Scientist: How does a binder grip a surface with so few side chains to hold? This site on a YhcH/YjgK/YiaL family protein from an unclassified Veillonella has an alanine and two glycines in a row, flanked by aromatic and charged residues.

The target is: MIYQNIAIDYTQFRYPKAVERALEFLKAHDFTTFAGGRYPIEGDLMYANVDIVNTRVYEETKIEGHKDYMDVQFLVAGEEQMEILIRQTFPDVVEAYDDKDCYFYDPTESGTVKIDVRPGDYCIFYPGELHRTLIAPNEVQEIRKVVVKIHKSLLAE

The starting minibinder is: RKVGLDDEEVDYFAERLRIAIKNGGPVMLANEAMKENLDYQMEQKGFKYTDALADRVIARMRQ

Backbone model:
């Protein structure tokens, strides 16, 4: 898991080229005017989901993970809290969507790392890193975020 | 999830798709890209996606 801000020069961090392409995509557009939905970047191997969604009270949020795709989650507007679960043994899967590479885990579990995300911040979740997102740090509100999905085949060793 | 779209909802998604094509550029003109965008948008708004509904929205968009 990586937490950073889009205004900081990321070329010094030596990210995989696919991650730099995702960050270049995020810098190249003003997402405040984008329609929600999915936008291809490189076929099915890299695409962006523009989410215009409400945050939720903690108890209503879900823990999710992905097998084949990395997330680059970028907050455009609003406030969001995230919780990361770092564990050797994962909680039970309670919903599985193989065709969407999305797996939800027992939501009664809690993580040990919490992040207050602000506009301009991005979080990178590797495949298999469990995260709870859309947590309202204060009042429930509509937020705008972009999630770039990167297939693991684009990640150089 | 809500099944089906009335005329106002078809118009709403048609306009959202026009904006998405403007935002995403030429890659969004592929029929599959438009349908994937609509699938994502419809699910976020609580509608059940079908190819038939997507075809109605795309036809309205082109009018």
């Amino acid at each position: 898991m990586i937490y950073q801000n889009i205004a900081i020069d990321y070329t010094q961090f030596r990210y995989p080229k696919a991650v730099e392409r995702a960050l270049e995509f995020l810098k190249a557009h003003d997402f405040t005017t984008f329609a929600g939905g999915r936008y291809p970047i490189e076929g099915d191997l890299m695409y962006a989901n523009v989410d215009i969604v409400n945050t939720r009270v903690y108890e209503e949020t879900k823990i999710e993970g992905h097998k084949d795709y990395m997330d680059v989650q970028f907050l455009v507007a609003g406030e969001e809290q995230m919780e990361i679960l770092i564990r050797q043994t994962f909680p039970d899967v309670v919903e599985a969507y193989d065709d969407k590479d999305c797996y939800f885990y027992d939501p009664t579990e809690s993580g040990t790392v919490k992040i207050d995300v602000r506009p301009g911040d991005y979080c990178i979740f590797y495949p298999g890193e469990l995260h709870r997102t859309l947590i309202a740090p204060n009042e429930v509100q509509e937020i705008r975020k972009v999630v770039v999905k990167i297939h693991k085949s684009l990640l150089a060793e | 999830r809500k099944v089906g779209l009335d005329d106002e909802e078809v118009d709403y998604f048609a306009e959202r798709l026009r904006i998405a094509i403007k935002n995403g550029g030429p890659v969004m003109l592929a029929n599959e890209a438009m349908k994937e965008n609509l699938d994502y948008q419809m699910e976020q708004k609580g509608f059940k996606y079908t190819d038939a509904l997507a075809d109605r929205v795309i036809a309205r968009m082109r009018q």

Colleague: It lays two helices across that stretch. In the first, Arg16 and Ile19 meet target Ala35, and Ala20 faces target Tyr39. In the second, Asn37, Tyr40 and Gln41 cover target Gly36 and Gly37. Every structure and binding effect we discuss is a model prediction, not an experimental finding. Each round is compared with the best design so far, the parent sequence.

Scientist: What does A33F+N37E do to the strength of the complex?

Colleague: It is predicted to weaken it greatly. Binder Ala33 rests on target Pro40, while binder Asn37 touches target Gly37 and hydrogen-bonds to the backbone of target Arg38. The variant cannot be placed reliably, and the effects of added bulk and added charge cannot be separated.

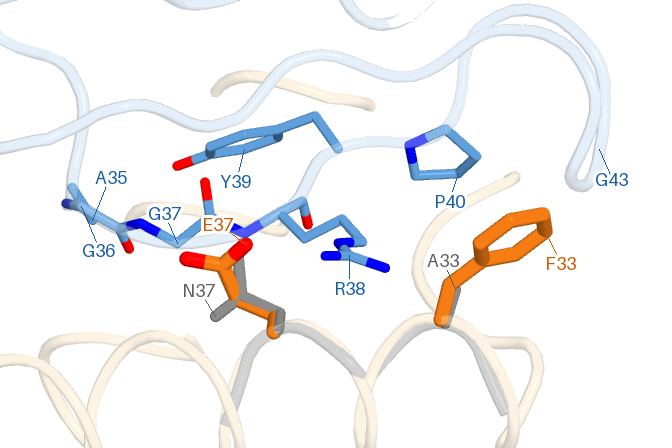
A33F+N37E overlaid on the parent's pose near target Gly37, Arg38 and Pro40, with old side chains gray, new ones orange and target residues blue. Only one of the repeated predictions is pictured each time, with dashes for its possible hydrogen bonds; the text counts only contacts that most of the models share.

Scientist: Is binding diminished in the N23Q variant?

Colleague: No, predicted binding is about the same, and the parent sequence stays. Binder Asn23 touches target Phe34 and Tyr39 and hydrogen-bonds to the Ala35 backbone. The longer glutamine also reaches the backbone of target Thr33 but leaves Tyr39, and binder Arg16 loses Ala35. The gains and losses may cancel.

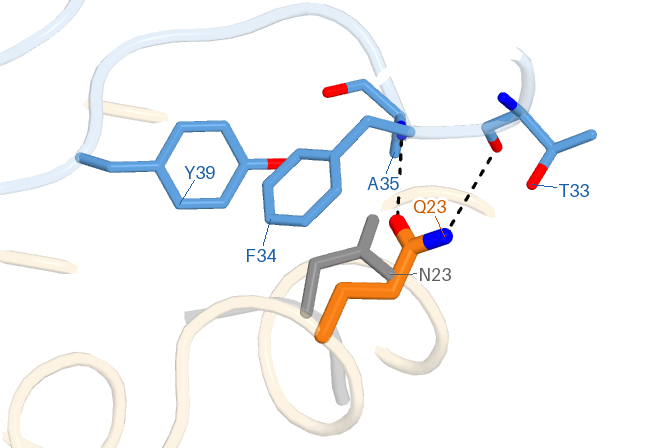
N23Q beside target Thr33, Phe34, Ala35 and Tyr39.

Scientist: True or false: R16K+M28G makes a weaker binder.

Colleague: True, it is predicted to be far weaker. Binder Arg16 lies against target Ala35, and Met28, in the binder's loop, covers target Tyr39 and Pro40. Glycine removes that nonpolar side chain and could loosen the loop, but no dependable structure emerges, and neither mutation is isolated.

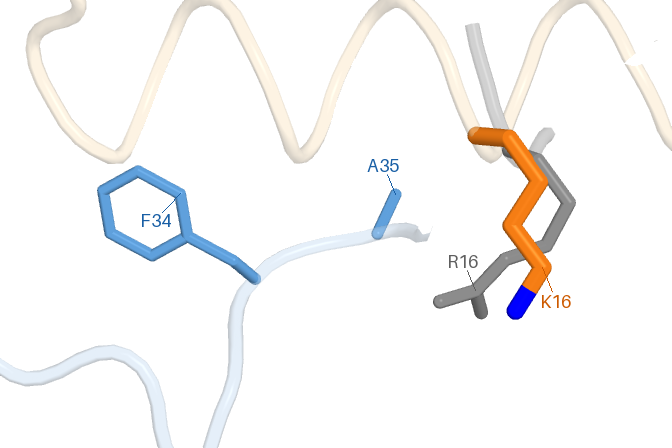
R16K beside target Phe34 and Ala35.

Scientist: What does N23W do to the complex?

Colleague: It weakens it sharply in the prediction, leaving no clear binding arrangement. A small amide bonded to the target backbone becomes a large double ring, which may not fit beside target Phe34 and Tyr39.

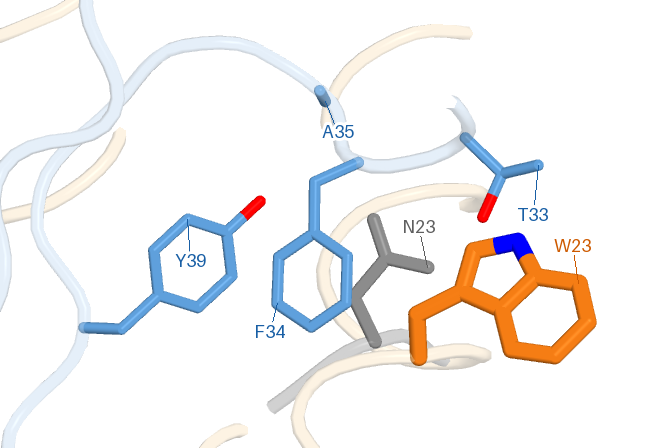
N23W with target Thr33, Phe34, Ala35 and Tyr39.

Scientist: Is binding diminished with A20L?

Colleague: Yes, expected binding falls a long way. Binder Ala20 sets its methyl group against target Tyr39. The leucine variant has no trustworthy placement, so I can only infer that a larger group crowds the ring.

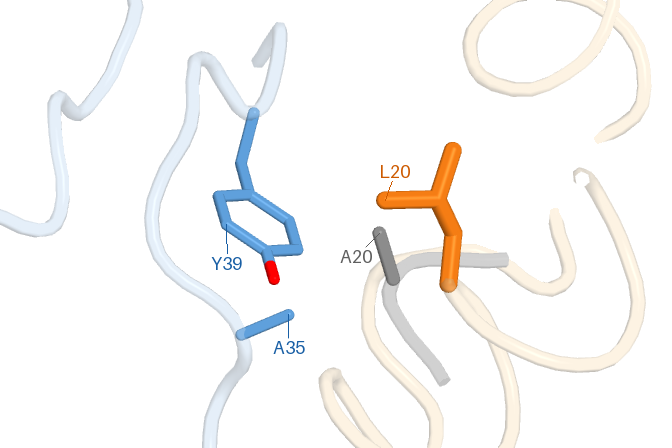
A20L near target Ala35 and Tyr39.

Scientist: True or false: R16Q weakens binding.

Colleague: False, modelled binding is stronger, and R16Q enters the parent sequence. Arginine leans on target Ala35, whereas the shorter, neutral glutamine only grazes it. The contacts do not explain the gain.

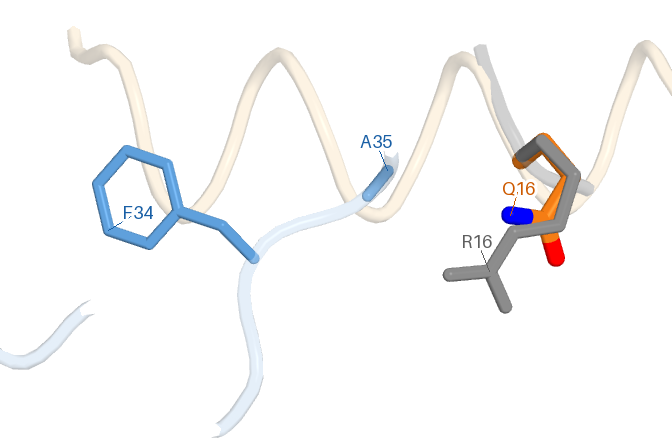
R16Q next to target Phe34 and Ala35.

Scientist: What does E43D do to the strength of the complex?

Colleague: Nothing notable is predicted, so it is not kept. Glu43, in the binder's second helix, forms a salt bridge with target Lys100. Aspartate, one carbon shorter, hardly reaches the lysine, which suggests that the bridge contributes little.

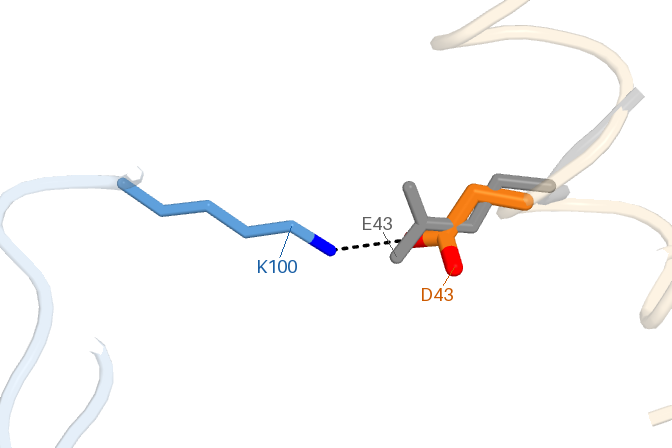
E43D with target Lys100.

Scientist: Is binding diminished in the A20I variant?

Colleague: Yes, computed binding is diminished. Isoleucine still meets target Tyr39, binder Asn23 gains a hydrogen bond to that tyrosine, and binder Asn37 settles against target Arg38. However, binder Val27, Tyr40 and Gln41 lose their packing against target Pro40, Asp51 and Gly36, respectively. Extra bulk here seems to shift the wider interface.

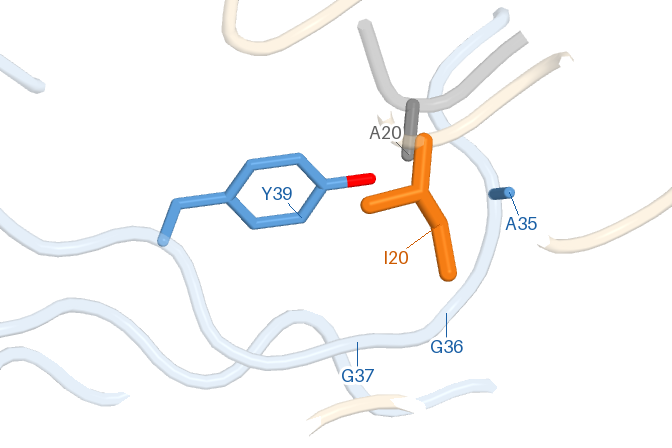
A20I beside target Ala35, Gly36, Gly37 and Tyr39.

Scientist: True or false: M28Q+Y40F makes a weaker binder.

Colleague: True, far weaker by prediction, with no convincing fit to the target. Glutamine puts a polar amide where binder Met28 meets target Tyr39, and phenylalanine lacks the hydroxyl through which binder Tyr40 bonds to target Asp51. This round cannot tell us which matters.

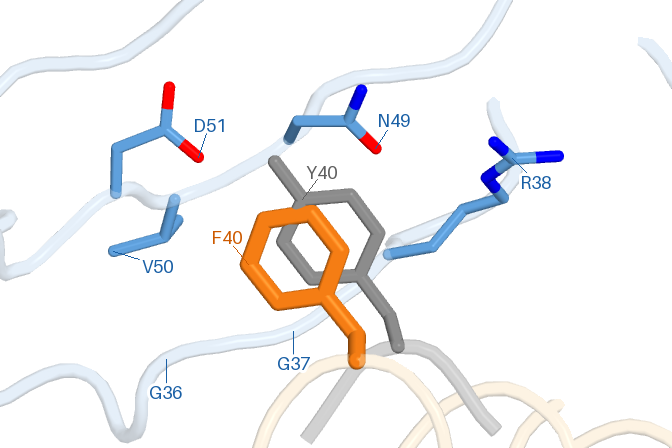
Y40F near target Gly37, Arg38, Asn49 and Asp51.

Scientist: How does N23F affect the complex?

Colleague: It is expected to weaken it. In the current parent sequence, Asn23 touches target Phe34 and hydrogen-bonds to the Thr33 backbone. Phenylalanine lies against both but cannot make that bond, so this spot appears to prefer an amide.

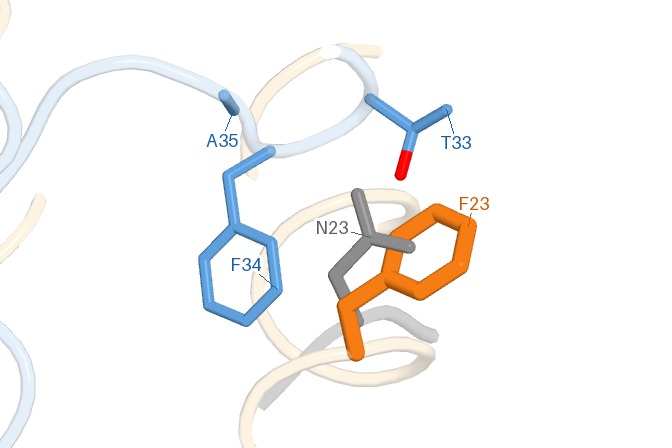
N23F with target Thr33, Phe34 and Ala35.

Scientist: Does N37D diminish binding?

Colleague: Yes, predicted binding drops. Aspartate keeps a hydrogen bond to the backbone of target Arg38 but loses the contact with Gly37, while binder Asn23 picks up target Tyr39. A charge is costly to strip of water, which may count against it so near the target backbone.

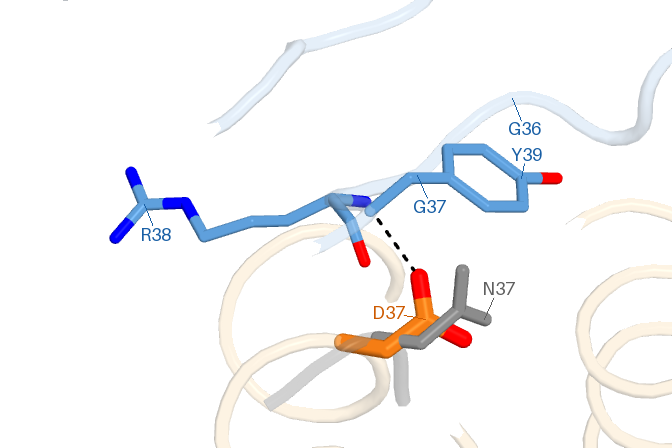
N37D beside target Gly36, Gly37, Arg38 and Tyr39.

Scientist: True or false: N37F makes a weaker binder.

Colleague: False, it is predicted to be far stronger, and N37F joins the parent sequence. The hydrogen bond to target Arg38 goes, but the ring spreads over target Ala35, Gly36, Gly37 and Tyr39. Glycines leave their backbone exposed, and a flat aromatic face can lie close against it. That broad contact probably outweighs the lost bond.

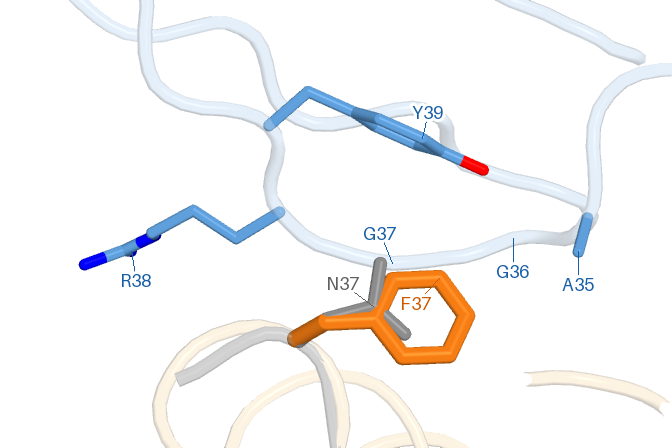
N37F with target Ala35, Gly36, Gly37, Arg38 and Tyr39.

Scientist: What does Q41R do to the strength of the complex?

Colleague: It weakens the modelled complex. Binder Gln41 both touches target Gly36 and hydrogen-bonds to its backbone. Arginine keeps only the touch, perhaps leaving a bulky charged group without a partner.

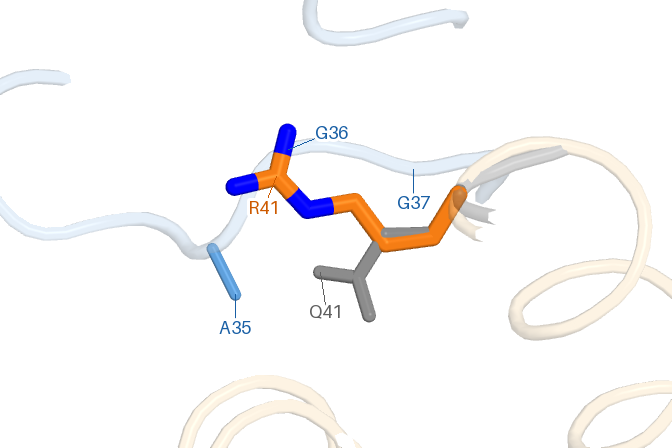
Q41R near target Ala35, Gly36 and Gly37.

Scientist: Is binding diminished in the Y40L variant?

Colleague: No, it is computed to be about the same, and Tyr40 stays. Leucine retains the contacts with target Gly37, Arg38 and Asn49 but gives up Asp51, hydrogen bond included. In this parent sequence, nonpolar coverage seems to matter more than the hydroxyl.

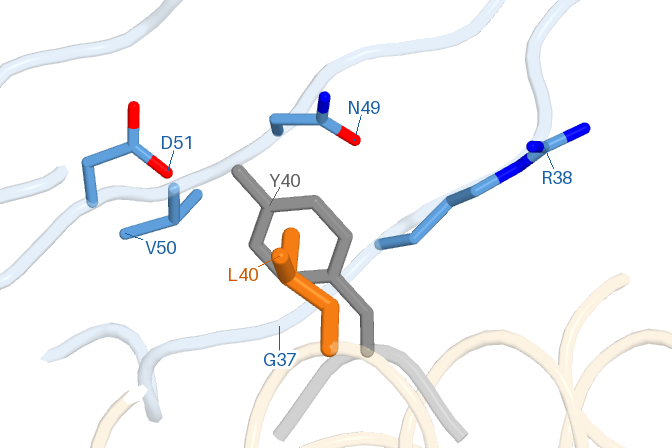
Y40L beside target Gly37, Arg38, Asn49 and Asp51.

Scientist: True or false: A33H+Q41A weakens binding.

Colleague: False, predicted binding strengthens, and both mutations are carried forward. Binder His33 rests on target Pro40, as alanine did. Binder Ala41 loses the backbone hydrogen bond and only brushes target Gly36 and Gly37, while binder Gln44 gains a bond to the backbone of target Ile52. A ring against proline may help, or a smaller residue may let the helix settle, but neither mutation can take the credit alone.

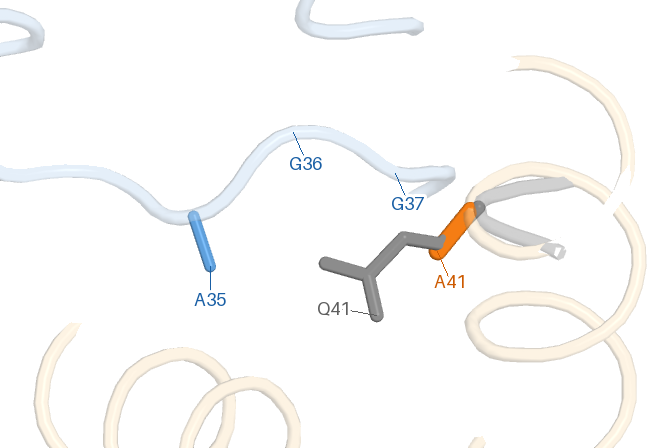
Q41A with target Ala35, Gly36 and Gly37.

Scientist: What does V27F+Y40M do to the complex?

Colleague: It is predicted to weaken it severely. In the binder's loop, Val27 sits against target Pro40, whereas phenylalanine merely skims Pro40 and Ile41. Binder Met40 keeps target Gly37, Arg38 and Asn49 but loses Asp51. Binder Gln44 also trades target Ile52 and Val53 for Gly36 and Val50. Since Y40L loses Asp51 harmlessly, I suspect the loop mutation, though it is not isolated.

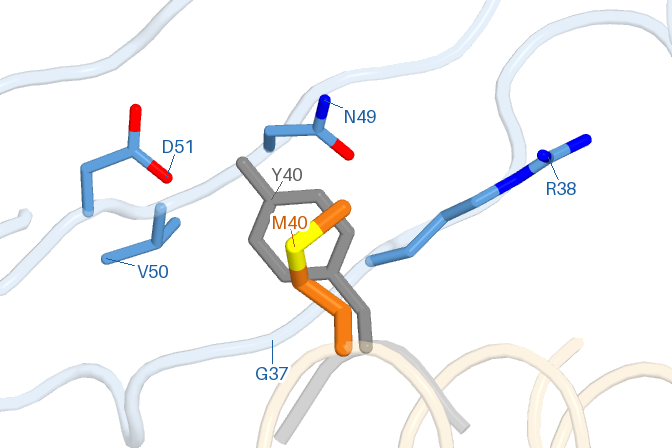
Y40M near target Gly37, Arg38, Asn49 and Asp51.

Scientist: Is binding diminished with A20L+F37V?

Colleague: Yes, expected binding is greatly diminished, and the binder's position becomes uncertain. Valine is probably too small to cover the target glycines as binder Phe37 does, and A20L, facing target Tyr39, is damaging by itself in an earlier round. Both may contribute.

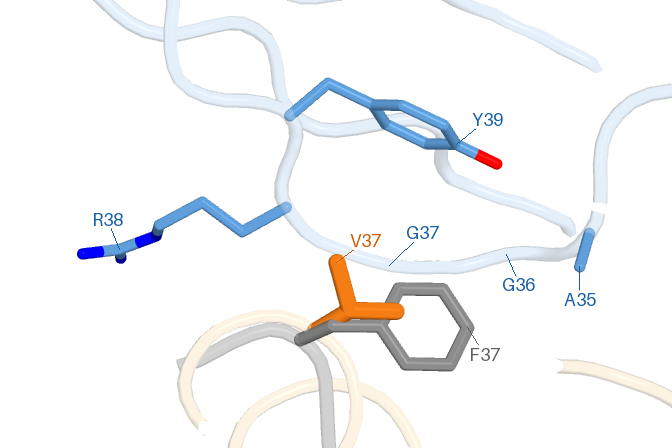
F37V beside target Ala35, Gly36, Gly37 and Tyr39.

Scientist: True or false: A20Q+E36P makes a weaker binder.

Colleague: True, much weaker in the prediction, with no reliable complex. Replacing binder Glu36 removes a negative charge near target Asp44, but proline tends to break helices. Glutamine, meanwhile, may crowd target Tyr39 where alanine fits. Either could be responsible.

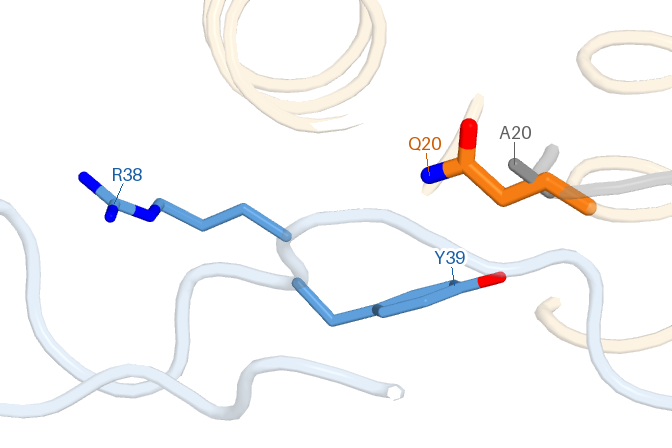
A20Q next to target Arg38 and Tyr39.

Scientist: What does I19H+F37R do to the strength of the complex?

Colleague: It greatly lowers the computed strength, and no credible arrangement results. Binder Ile19 and Phe37 both provide nonpolar cover around target Ala35. Polar or charged replacements plausibly suit that patch poorly, though their separate effects are unknown.

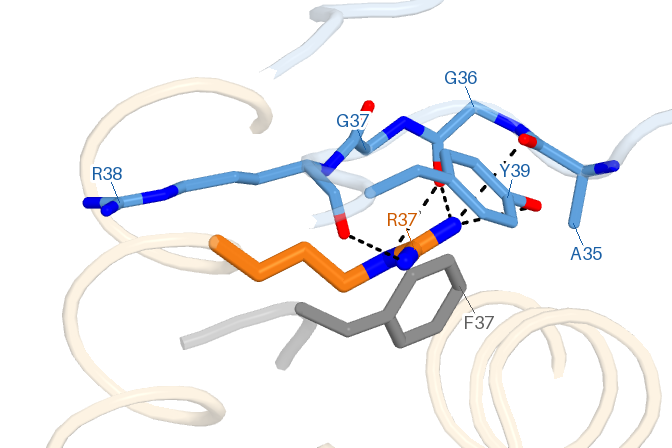
F37R with target Ala35, Gly36, Gly37, Arg38 and Tyr39.

Scientist: Which design ranks best overall?

Colleague: The one carrying R16Q+A33H+N37F+Q41A. Its interface is confidently modelled, and its predicted binding is far better than that of the start.

Its sequence is: RKVGLDDEEVDYFAEQLRIAIKNGGPVMLANEHMKEFLDYAMEQKGFKYTDALADRVIARMRQ

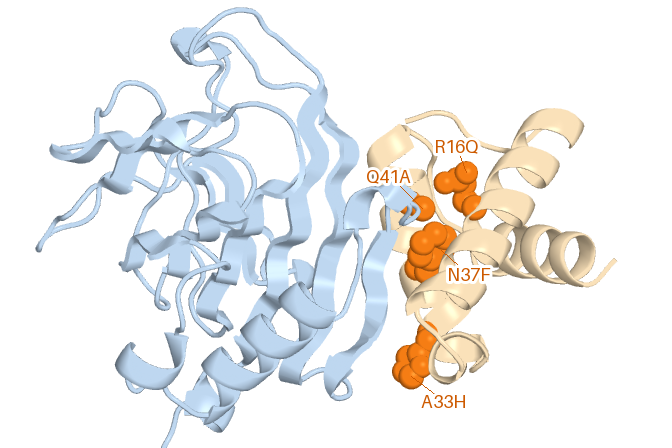
The whole final complex, with the target pale blue, the binder pale orange and side chains that differ from the start as orange spheres.

Scientist: So what does this target want from a binder?

Colleague: Above all, the predictions favor a flat, nonpolar ring at binder position 37, lying across target Ala35, Gly36, Gly37 and Tyr39. They also favor a small alanine at 20, an amide at 23 to bond with the target backbone, and tyrosine or leucine at 40. The best design keeps nonpolar Ile19 against target Ala35, and Val27 and Met28 around target Pro40, while its Gln44 bonds to target Asp51 and Ile52. Glutamine is preferred to arginine at binder position 16, and His33 with Ala41 is favored as a pair.

On the binder, the predictions argue against bulk at 20, aromatic rings at 23, aspartate at 37 and arginine at 41. Other charges at 37, changes to the loop and proline in the second helix also look risky, although that evidence comes only from paired mutations.